User: What are the target and the starting design, and how do they fit together?

Reply: The target is a putative transcriptional regulator from Actinomycetes, possibly just one domain of it, and the binder is a nanobody. Every structure and binding effect here is computed, not measured.

User: These are the sequences, numbered sequentially along each chain rather than by an antibody scheme.

Target: MAPAGDEQPSDHRVVCHLDQLLAERQMTLTELARRVGVTVVNLSVLKNDRARAVRFSTLTAICDVLECQPGDVFSVRPTDSPGPPDPSRDAAG

Starting nanobody: QVQLVESGGGLVQAEGSLRLSCLVSGDTSNYVSMGWYRQAPGKQREFVARISRSGSTFYADSVRGRFTISKDNSKKTLYLQMGSLQPEDTAVYYCRLLMYESYWGQGTQVTVSS

Here is the predicted structure of the unmutated complex.
Amino acid sequence: MAPAGDEQPSDHRVVCHLDQLLAERQMTLTELARRVGVTVVNLSVLKNDRARAVRFSTLTAICDVLECQPGDVFSVRPTDSPGPPDPSRDAAG
Amino acid sequence: QVQLVESGGGLVQAEGSLRLSCLVSGDTSNYVSMGWYRQAPGKQREFVARISRSGSTFYADSVRGRFTISKDNSKKTLYLQMGSLQPEDTAVYYCRLLMYESYWGQGTQVTVSS
């Protein structure tokens, strides 16, 4: 029985703050993708905490465009912090 | 429990100055940044200034050169020094602390009369 599993919860506790950094600069995700040189899809996966990795070259470019540091982009949720509730998570399975 | 309490707002004449303070309490050892936002009546809340944990600052274009954000880690206090105030700066000013999520204060009113 395969897991119902193309929709996966994140298997890490890293939280991406790109939404807030973009809002501070009144910049869209599309504009960031253009200036960094990656697809909007790649950044959307990162922004929504679904990426498993980011290249340091991509992280550098993001920080250059947003005039920030890697520590502004990411934080780590504590292990005992409640995640957002997900009432739709009842897997048919 | 993270709590933020703003103070220092008030009424000031145009071209005047104010300094806002935000006292932070609770376990904030892993914070990413602190900042100030503002909301005028009928408008969306907008970014004013941010200071990273490392001390790097970033300002909205509308306040760059007139406002200075700073912090005092020993007092757990964030400041906003506002100079050359204009009526357009009238708003409720909110302190914000970012860790893995955002924490907000209740706001302090700044009113700049012409």

Reply: The binder's framework residues Tyr37 and Phe47 meet the target's helical Glu24. In CDR2, Arg50 forms salt bridges with target Glu24 and Asp72, Ser52 hydrogen-bonds to Asp72, and Phe58 rests on Arg25. CDR1's Val32 also touches Asp72. CDR3, including Arg96 through Tyr100, reaches target His17, Gln20, Glu24, Ser75, Arg77 and Pro78.

Replacements are always in the binder, and each variant is compared with the incumbent, the best design so far.

User: Which direction does predicted binding move with Tyr100→Ser and Ser102→Asp?

Reply: Downward, and no reliable pose emerges. Tyr100 lies against the target's Arg77 and Pro78, while Ser102 hydrogen-bonds to Gln20. Losing the ring's broad surface may matter, but the added charge could too.

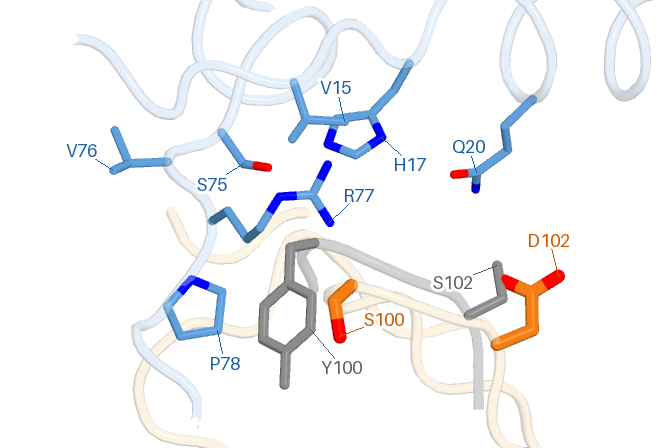
Tyr100→Ser and Ser102→Asp near target Gln20, Arg77 and Pro78, with old side chains gray, new ones orange and target residues blue. In every panel, a dashed line is a polar contact in that particular model; only those that persist from model to model count as bonds in the text.

User: In which direction do Arg50→Lys and Tyr100→Lys push modelled binding?

Reply: Downward, with the placement uncertain. Lysine keeps the charge that Arg50 offers target Glu24 and Asp72, but lacks arginine's flat, forked tip. It also replaces the ring at 100, so either change could be responsible.

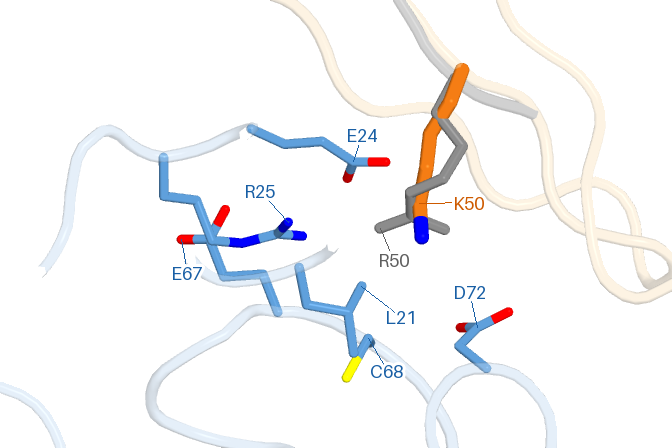
Arg50→Lys near target Glu24 and Asp72, overlaid on the earlier design's pose.

User: What happens to expected affinity when Phe58→Ile and Leu98→Asn are introduced?

Reply: It falls, and the binder finds no convincing position. Phe58 covers target Arg25, and Leu98 leans on His17. Both replacements offer less nonpolar surface, which may weaken those contacts.

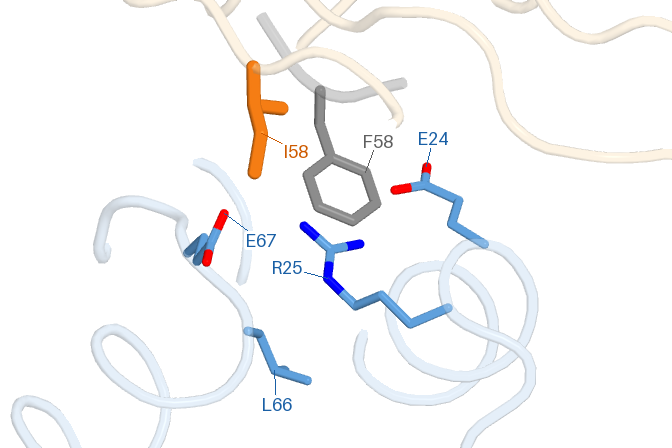
Phe58→Ile beside target Arg25 and Glu67.

User: Which way does predicted binding move with Arg96→Asn and Leu98→His?

Reply: Upward, making this the incumbent. Asn96 gives up arginine's hydrogen bond to target Gln20 and salt bridge to Glu24, forming nothing lasting instead. His98, however, hydrogen-bonds to His17 and nestles against both His17 and Gln20. A polar ring plausibly suits this polar patch, though the replacements share the credit.

Elsewhere, binder Val32 gains contact with His17, Tyr37 with Glu24 and Arg50 with Gln20. Arg50 also escapes the like charge of target Arg25, while Met99 loses its backbone hydrogen bond to Ser75.

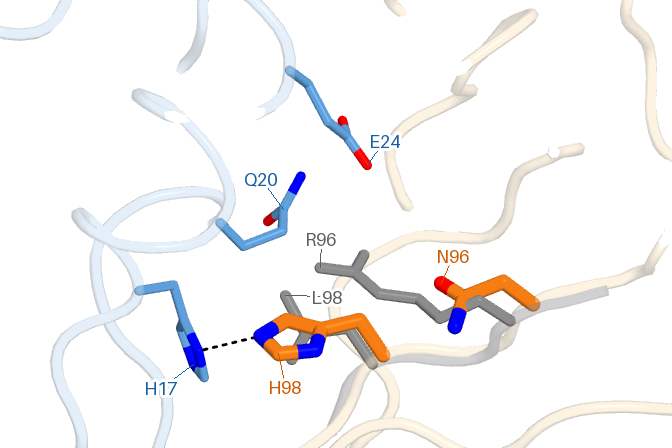
Leu98→His and Arg96→Asn near target His17, Gln20 and Glu24.

User: Where do Arg50→Asn and Ser56→His push computed binding?

Reply: Sharply downward, leaving no dependable pose. Asparagine is short and neutral, so it cannot keep Arg50's salt bridge to target Glu24. That seems the likelier cost, since CDR2's Ser56 only grazes Gln69, but histidine's bulk may contribute.

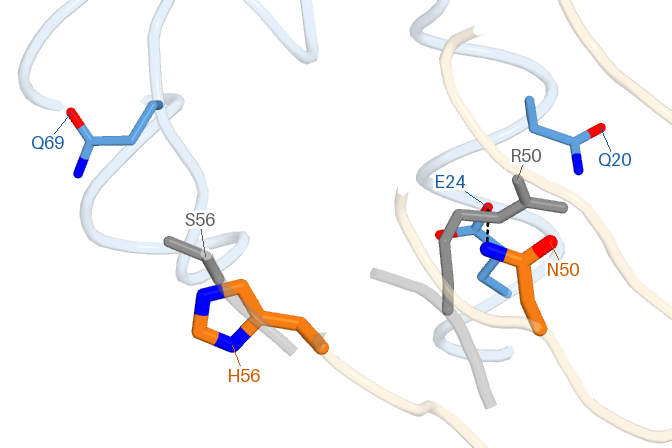
Arg50→Asn and Ser56→His near target Gln20, Glu24 and Gln69.

User: What happens to predicted affinity with Ser52→Ile and Phe58→Val?

Reply: It falls steeply, and the docking is unresolved. Ser52 now just brushes target Asp72, where a branched hydrocarbon may crowd the carboxylate. Valine, meanwhile, offers Arg25 much less surface than Phe58 does.

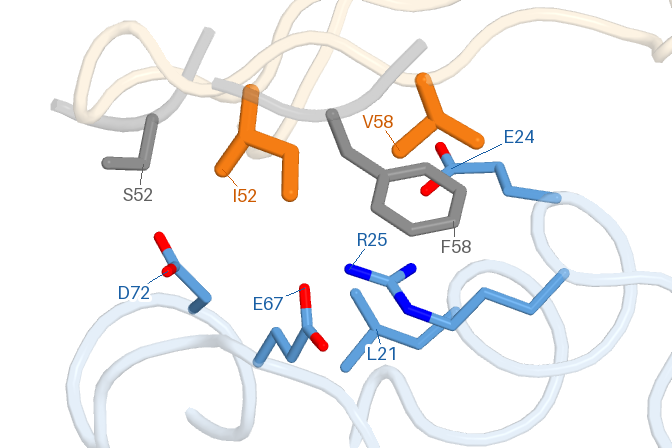
Phe58→Val and Ser52→Ile near target Arg25 and Asp72.

User: Which direction does modelled binding move with Ser56→Tyr, His98→Thr, Tyr100→Arg and Glu101→Gln?

Reply: Far downward, without a credible pose. The variant removes His98's ring from target His17 and Gln20 and puts a positive charge near Arg77, both plausible costs. Ser56 is peripheral, and CDR3's Glu101 has no stable partner to lose.

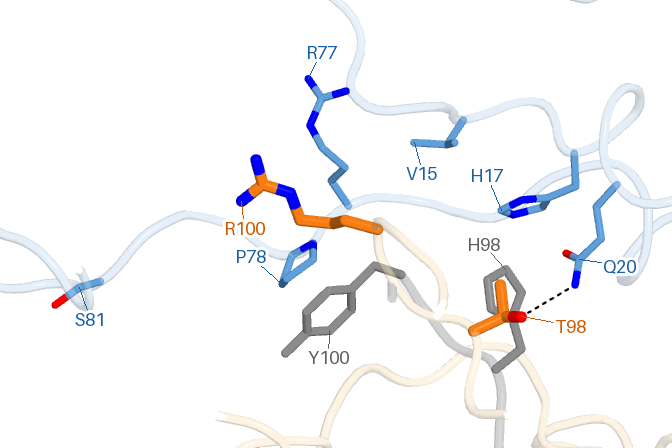
Tyr100→Arg and His98→Thr near target His17, Gln20, Arg77 and Pro78.

User: In which direction do Asn30→Asp, Val32→Tyr, Ser52→Asp and Met99→Phe push expected binding?

Reply: Strongly downward, and no clear arrangement forms. Val32 sits against target His17 and Asp72, where tyrosine may be too large, and Asp52 could repel Asp72. CDR1's Asn30 only skims Pro78, as Met99 does His17 and Ser75. The effects cannot be separated.

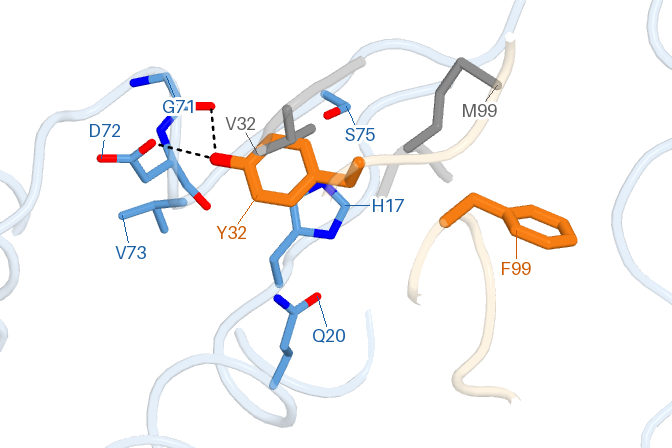
Val32→Tyr and Met99→Phe near target His17, Asp72 and Ser75.

User: What happens to computed affinity with Val32→His, Ser33→His, Arg50→Tyr and Tyr100→Gln?

Reply: It drops heavily, with no trustworthy pose. Tyr50 cannot form a salt bridge with target Glu24, and Gln100 removes the ring from Arg77 and Pro78. The histidines enlarge CDR1 beside His17, Asp72 and Gln20, but their own effect is unknown here.

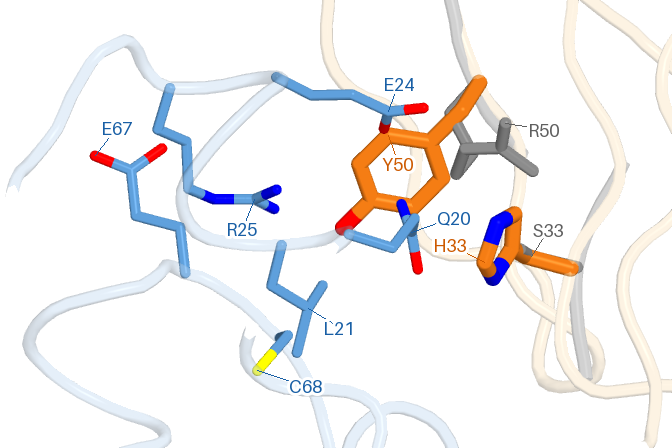
Arg50→Tyr and Ser33→His near target Gln20 and Glu24, overlaid on the earlier design's pose.

User: Which direction does predicted binding move with Met99→Leu?

Reply: Downward. Both side chains leave this CDR3 position in only faint contact with target His17 and Ser75, so the contacts do not explain the loss.

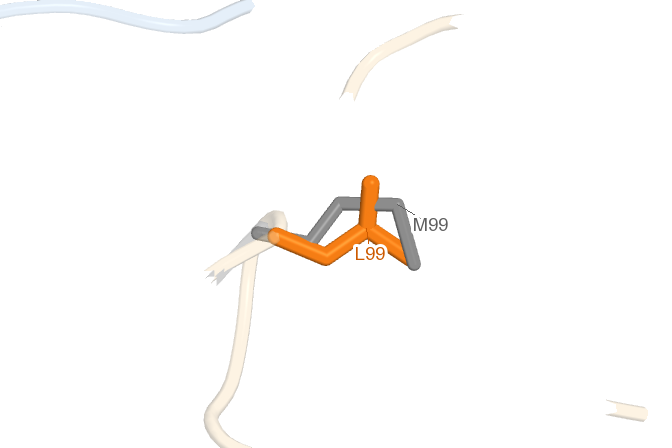
Met99→Leu, with no target residue close enough to draw.

User: Where do Arg50→Trp and Ser54→Thr push modelled binding?

Reply: Far downward, and the binder's position is undetermined. Tryptophan brings bulk but no charge to the site Arg50 fills against target Gln20 and Glu24. That probably outweighs an extra methyl at CDR2's Ser54, which scarcely reaches Gln69.

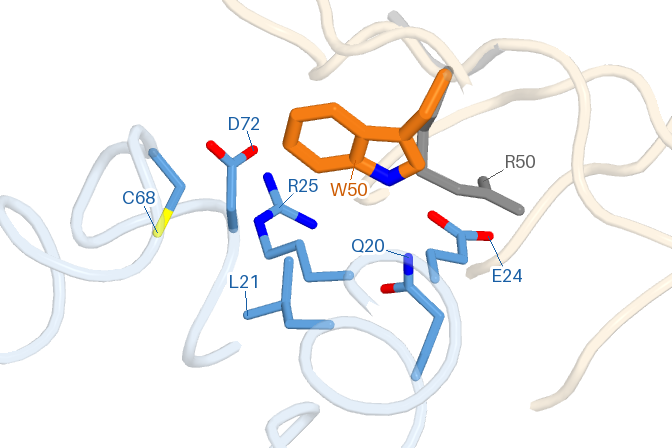
Arg50→Trp near target Gln20 and Glu24, overlaid on the earlier design's pose.

User: What happens to expected affinity when Phe58→Arg is introduced?

Reply: It falls. Arg58 still lies against target Arg25, but now two positive charges are neighbours. Phenylalanine presumably does better by offering a flat face without repulsion.

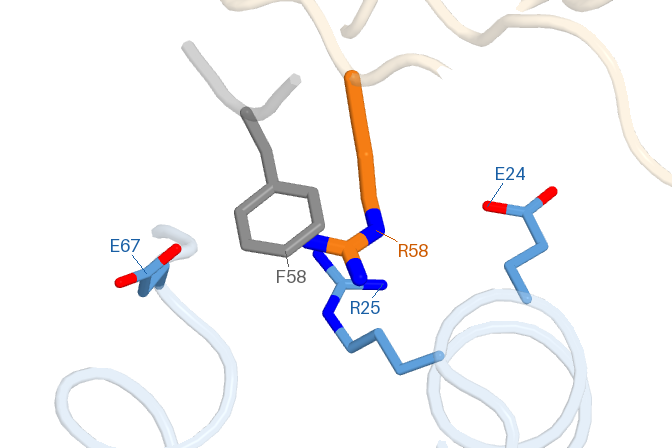
Phe58→Arg beside target Glu24, Arg25 and Glu67.

User: Which way does computed binding move with Val32→His, Ser52→Gly, Arg53→His and Tyr100→Phe?

Reply: Upward, and all four pass into the new incumbent. His32 keeps valine's contacts with target His17 and Asp72 and adds a hydrogen bond to Asp72's backbone. Phe100 stays on Arg77 and Pro78 and also reaches Val15, a nonpolar strand residue that may suit a ring without a hydroxyl.

In CDR2, Gly52 still only brushes Asp72, and position 53 has no lasting contact before or after. Binder Asn30 settles onto Pro78, and Ser56 gains a hydrogen bond to Asp72. No single replacement can be credited.

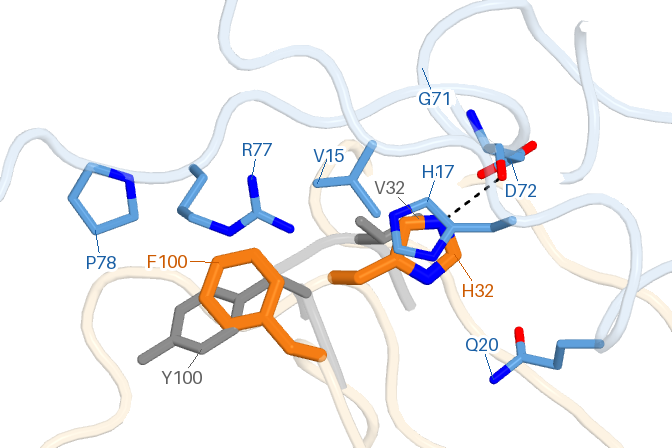
Val32→His and Tyr100→Phe near target Val15, His17, Asp72, Arg77 and Pro78.

User: In which direction does Phe58→Asp push predicted binding?

Reply: Steeply downward, with no reliable pose. Phe58 now rests on both Arg25 and Glu67 of the target. Aspartate might seem a partner for Arg25, but it sacrifices the ring and brings negative charge near Glu67. With arginine also losing here, the site appears to prefer an uncharged surface.

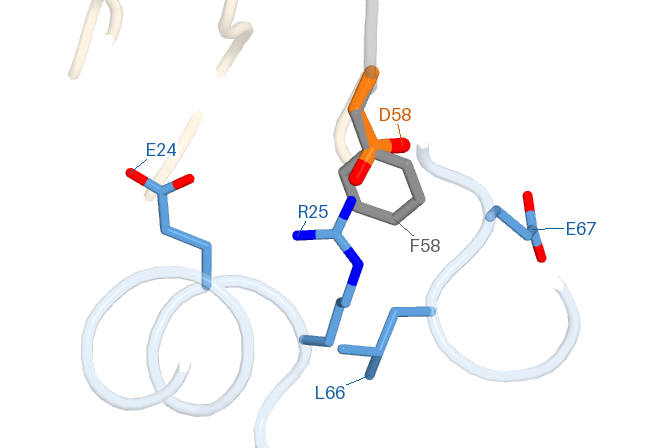
Phe58→Asp near target Arg25 and Glu67, overlaid on the earlier design's pose.

User: What happens to modelled affinity with Asn30→Ile, Arg50→Ser, Ser56→Ala and Phe58→Ile?

Reply: It falls a long way, and the complex is poorly defined. CDR2 loses the charge facing target Glu24, the hydroxyl bonded to Asp72 and the ring on Arg25 and Glu67. Any could hurt, masking what Ile30 does beside Pro78.

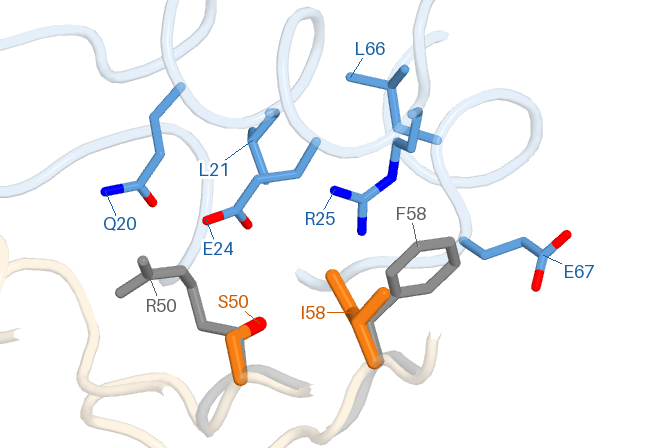
Phe58→Ile and Arg50→Ser near target Glu24, Arg25 and Glu67, overlaid on the earlier design's pose.

User: Which direction does expected binding move with His32→Thr, Ser33→Asn, Arg50→Tyr and Phe100→Asp?

Reply: Sharply downward, with no convincing fit. The CDR1 changes alter His32's contacts with target His17 and Asp72 and the hydrogen bond Ser33 now makes to Gln20. Larger costs may be the lost salt bridge to Glu24 and the swap of a ring for a carboxylate beside Val15 and Pro78.

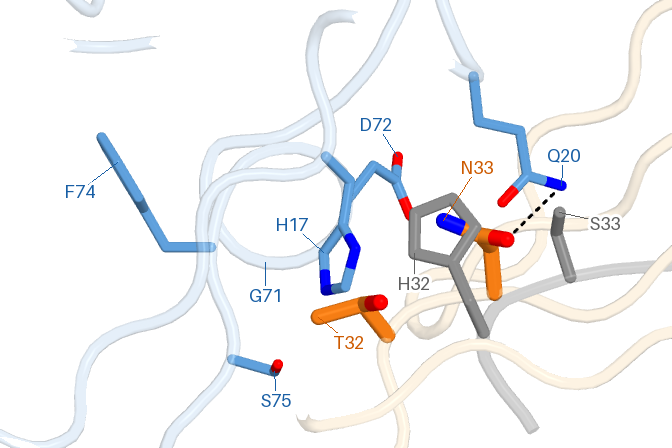
His32→Thr and Ser33→Asn near target His17, Gln20 and Asp72.

User: Where does His32→Val push computed binding?

Reply: Upward, so this becomes the incumbent. Valine keeps the contacts with target His17 and Asp72 while giving up the hydrogen bond to Asp72's backbone. Perhaps its compact shape fits better, though the contacts alone do not show why. This suggests the earlier gain came from the replacements accompanying His32.

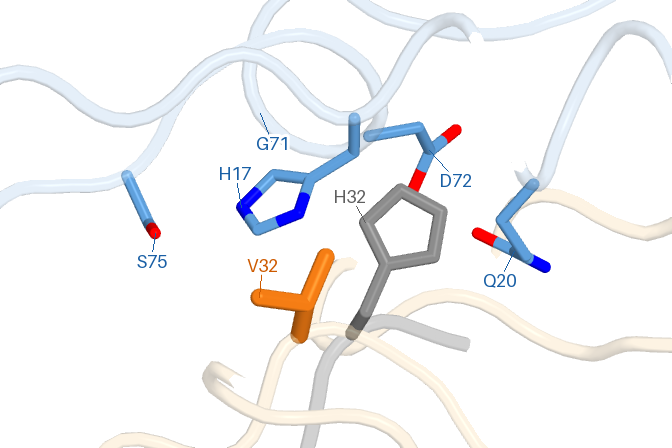
His32→Val near target His17 and Asp72.

User: What happens to predicted affinity when Met34→Leu is introduced?

Reply: It holds about steady, and the incumbent keeps Met34. Neither side chain at this CDR1 position makes lasting contact with the target, consistent with a conservative swap having little effect.

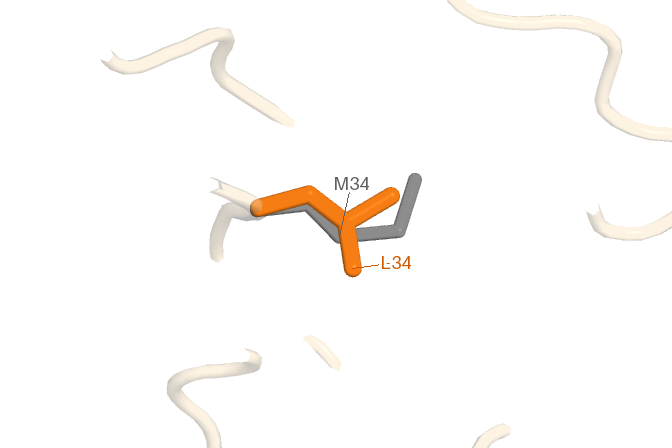
Met34→Leu, with no target residue near enough to show.

User: Which direction does modelled binding move with Val32→Leu, Gly52→Leu, Ser56→Leu and Phe100→Trp?

Reply: Far downward, leaving the pose in doubt. The leucines add hydrocarbon bulk around target Asp72 and remove Ser56's hydrogen bond to it. Tryptophan enlarges the ring that now lies on Val76, Arg77 and Pro78. Crowding is plausible, but cannot be pinned on one position.

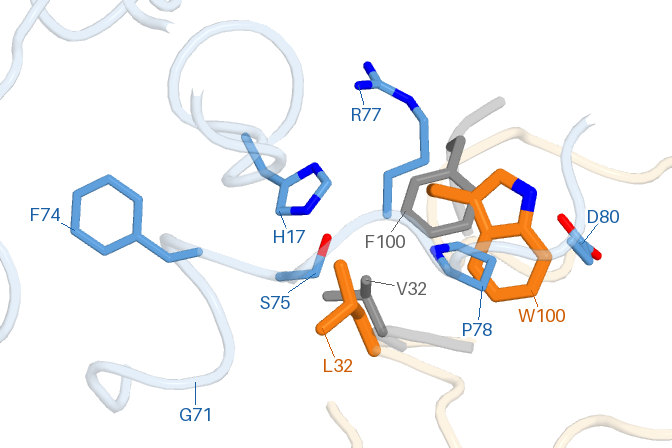
Phe100→Trp and Val32→Leu near target His17, Arg77 and Pro78.

User: Which design is best overall?

Reply: The incumbent left by His32→Val, which differs from the start by Ser52→Gly, Arg53→His, Arg96→Asn, Leu98→His and Tyr100→Phe. Its predicted binding is far better than the start's, although confidence in the interface is only moderate.

Its sequence is: QVQLVESGGGLVQAEGSLRLSCLVSGDTSNYVSMGWYRQAPGKQREFVARIGHSGSTFYADSVRGRFTISKDNSKKTLYLQMGSLQPEDTAVYYCNLHMFESYWGQGTQVTVSS

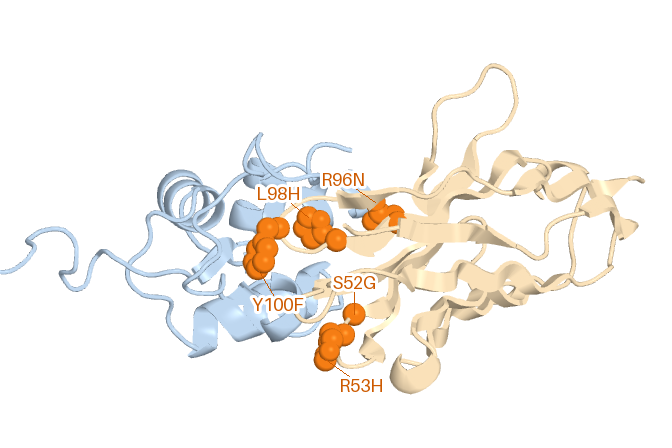
The final complex, with the target pale blue, the binder pale orange and side chains that differ from the start as orange spheres.

User: What does this target want from a binder?

Reply: The predictions favor binder Arg50 paired with target Glu24, supported by framework Tyr37 and Phe47. Every variant replacing Arg50 does worse, although each also carries other changes. They favor an uncharged aromatic at 58 against Arg25 and Glu67, histidine at 98 against His17 and Gln20, and phenylalanine at 100 along Val76, Arg77 and Pro78, with Asn30 also touching Pro78. Around target Asp72, they favor small side chains: Val32, Gly52 and a hydrogen-bonding Ser56.

Single replacements argue against either aspartate or arginine at 58, leucine at 99 and histidine at 32. Combined ones caution, less firmly, against losing the ring at 100 or crowding Asp72. An individual polar contact is not always worth keeping, since predicted binding improves in the variants that give up Arg96's salt bridge and His32's hydrogen bond.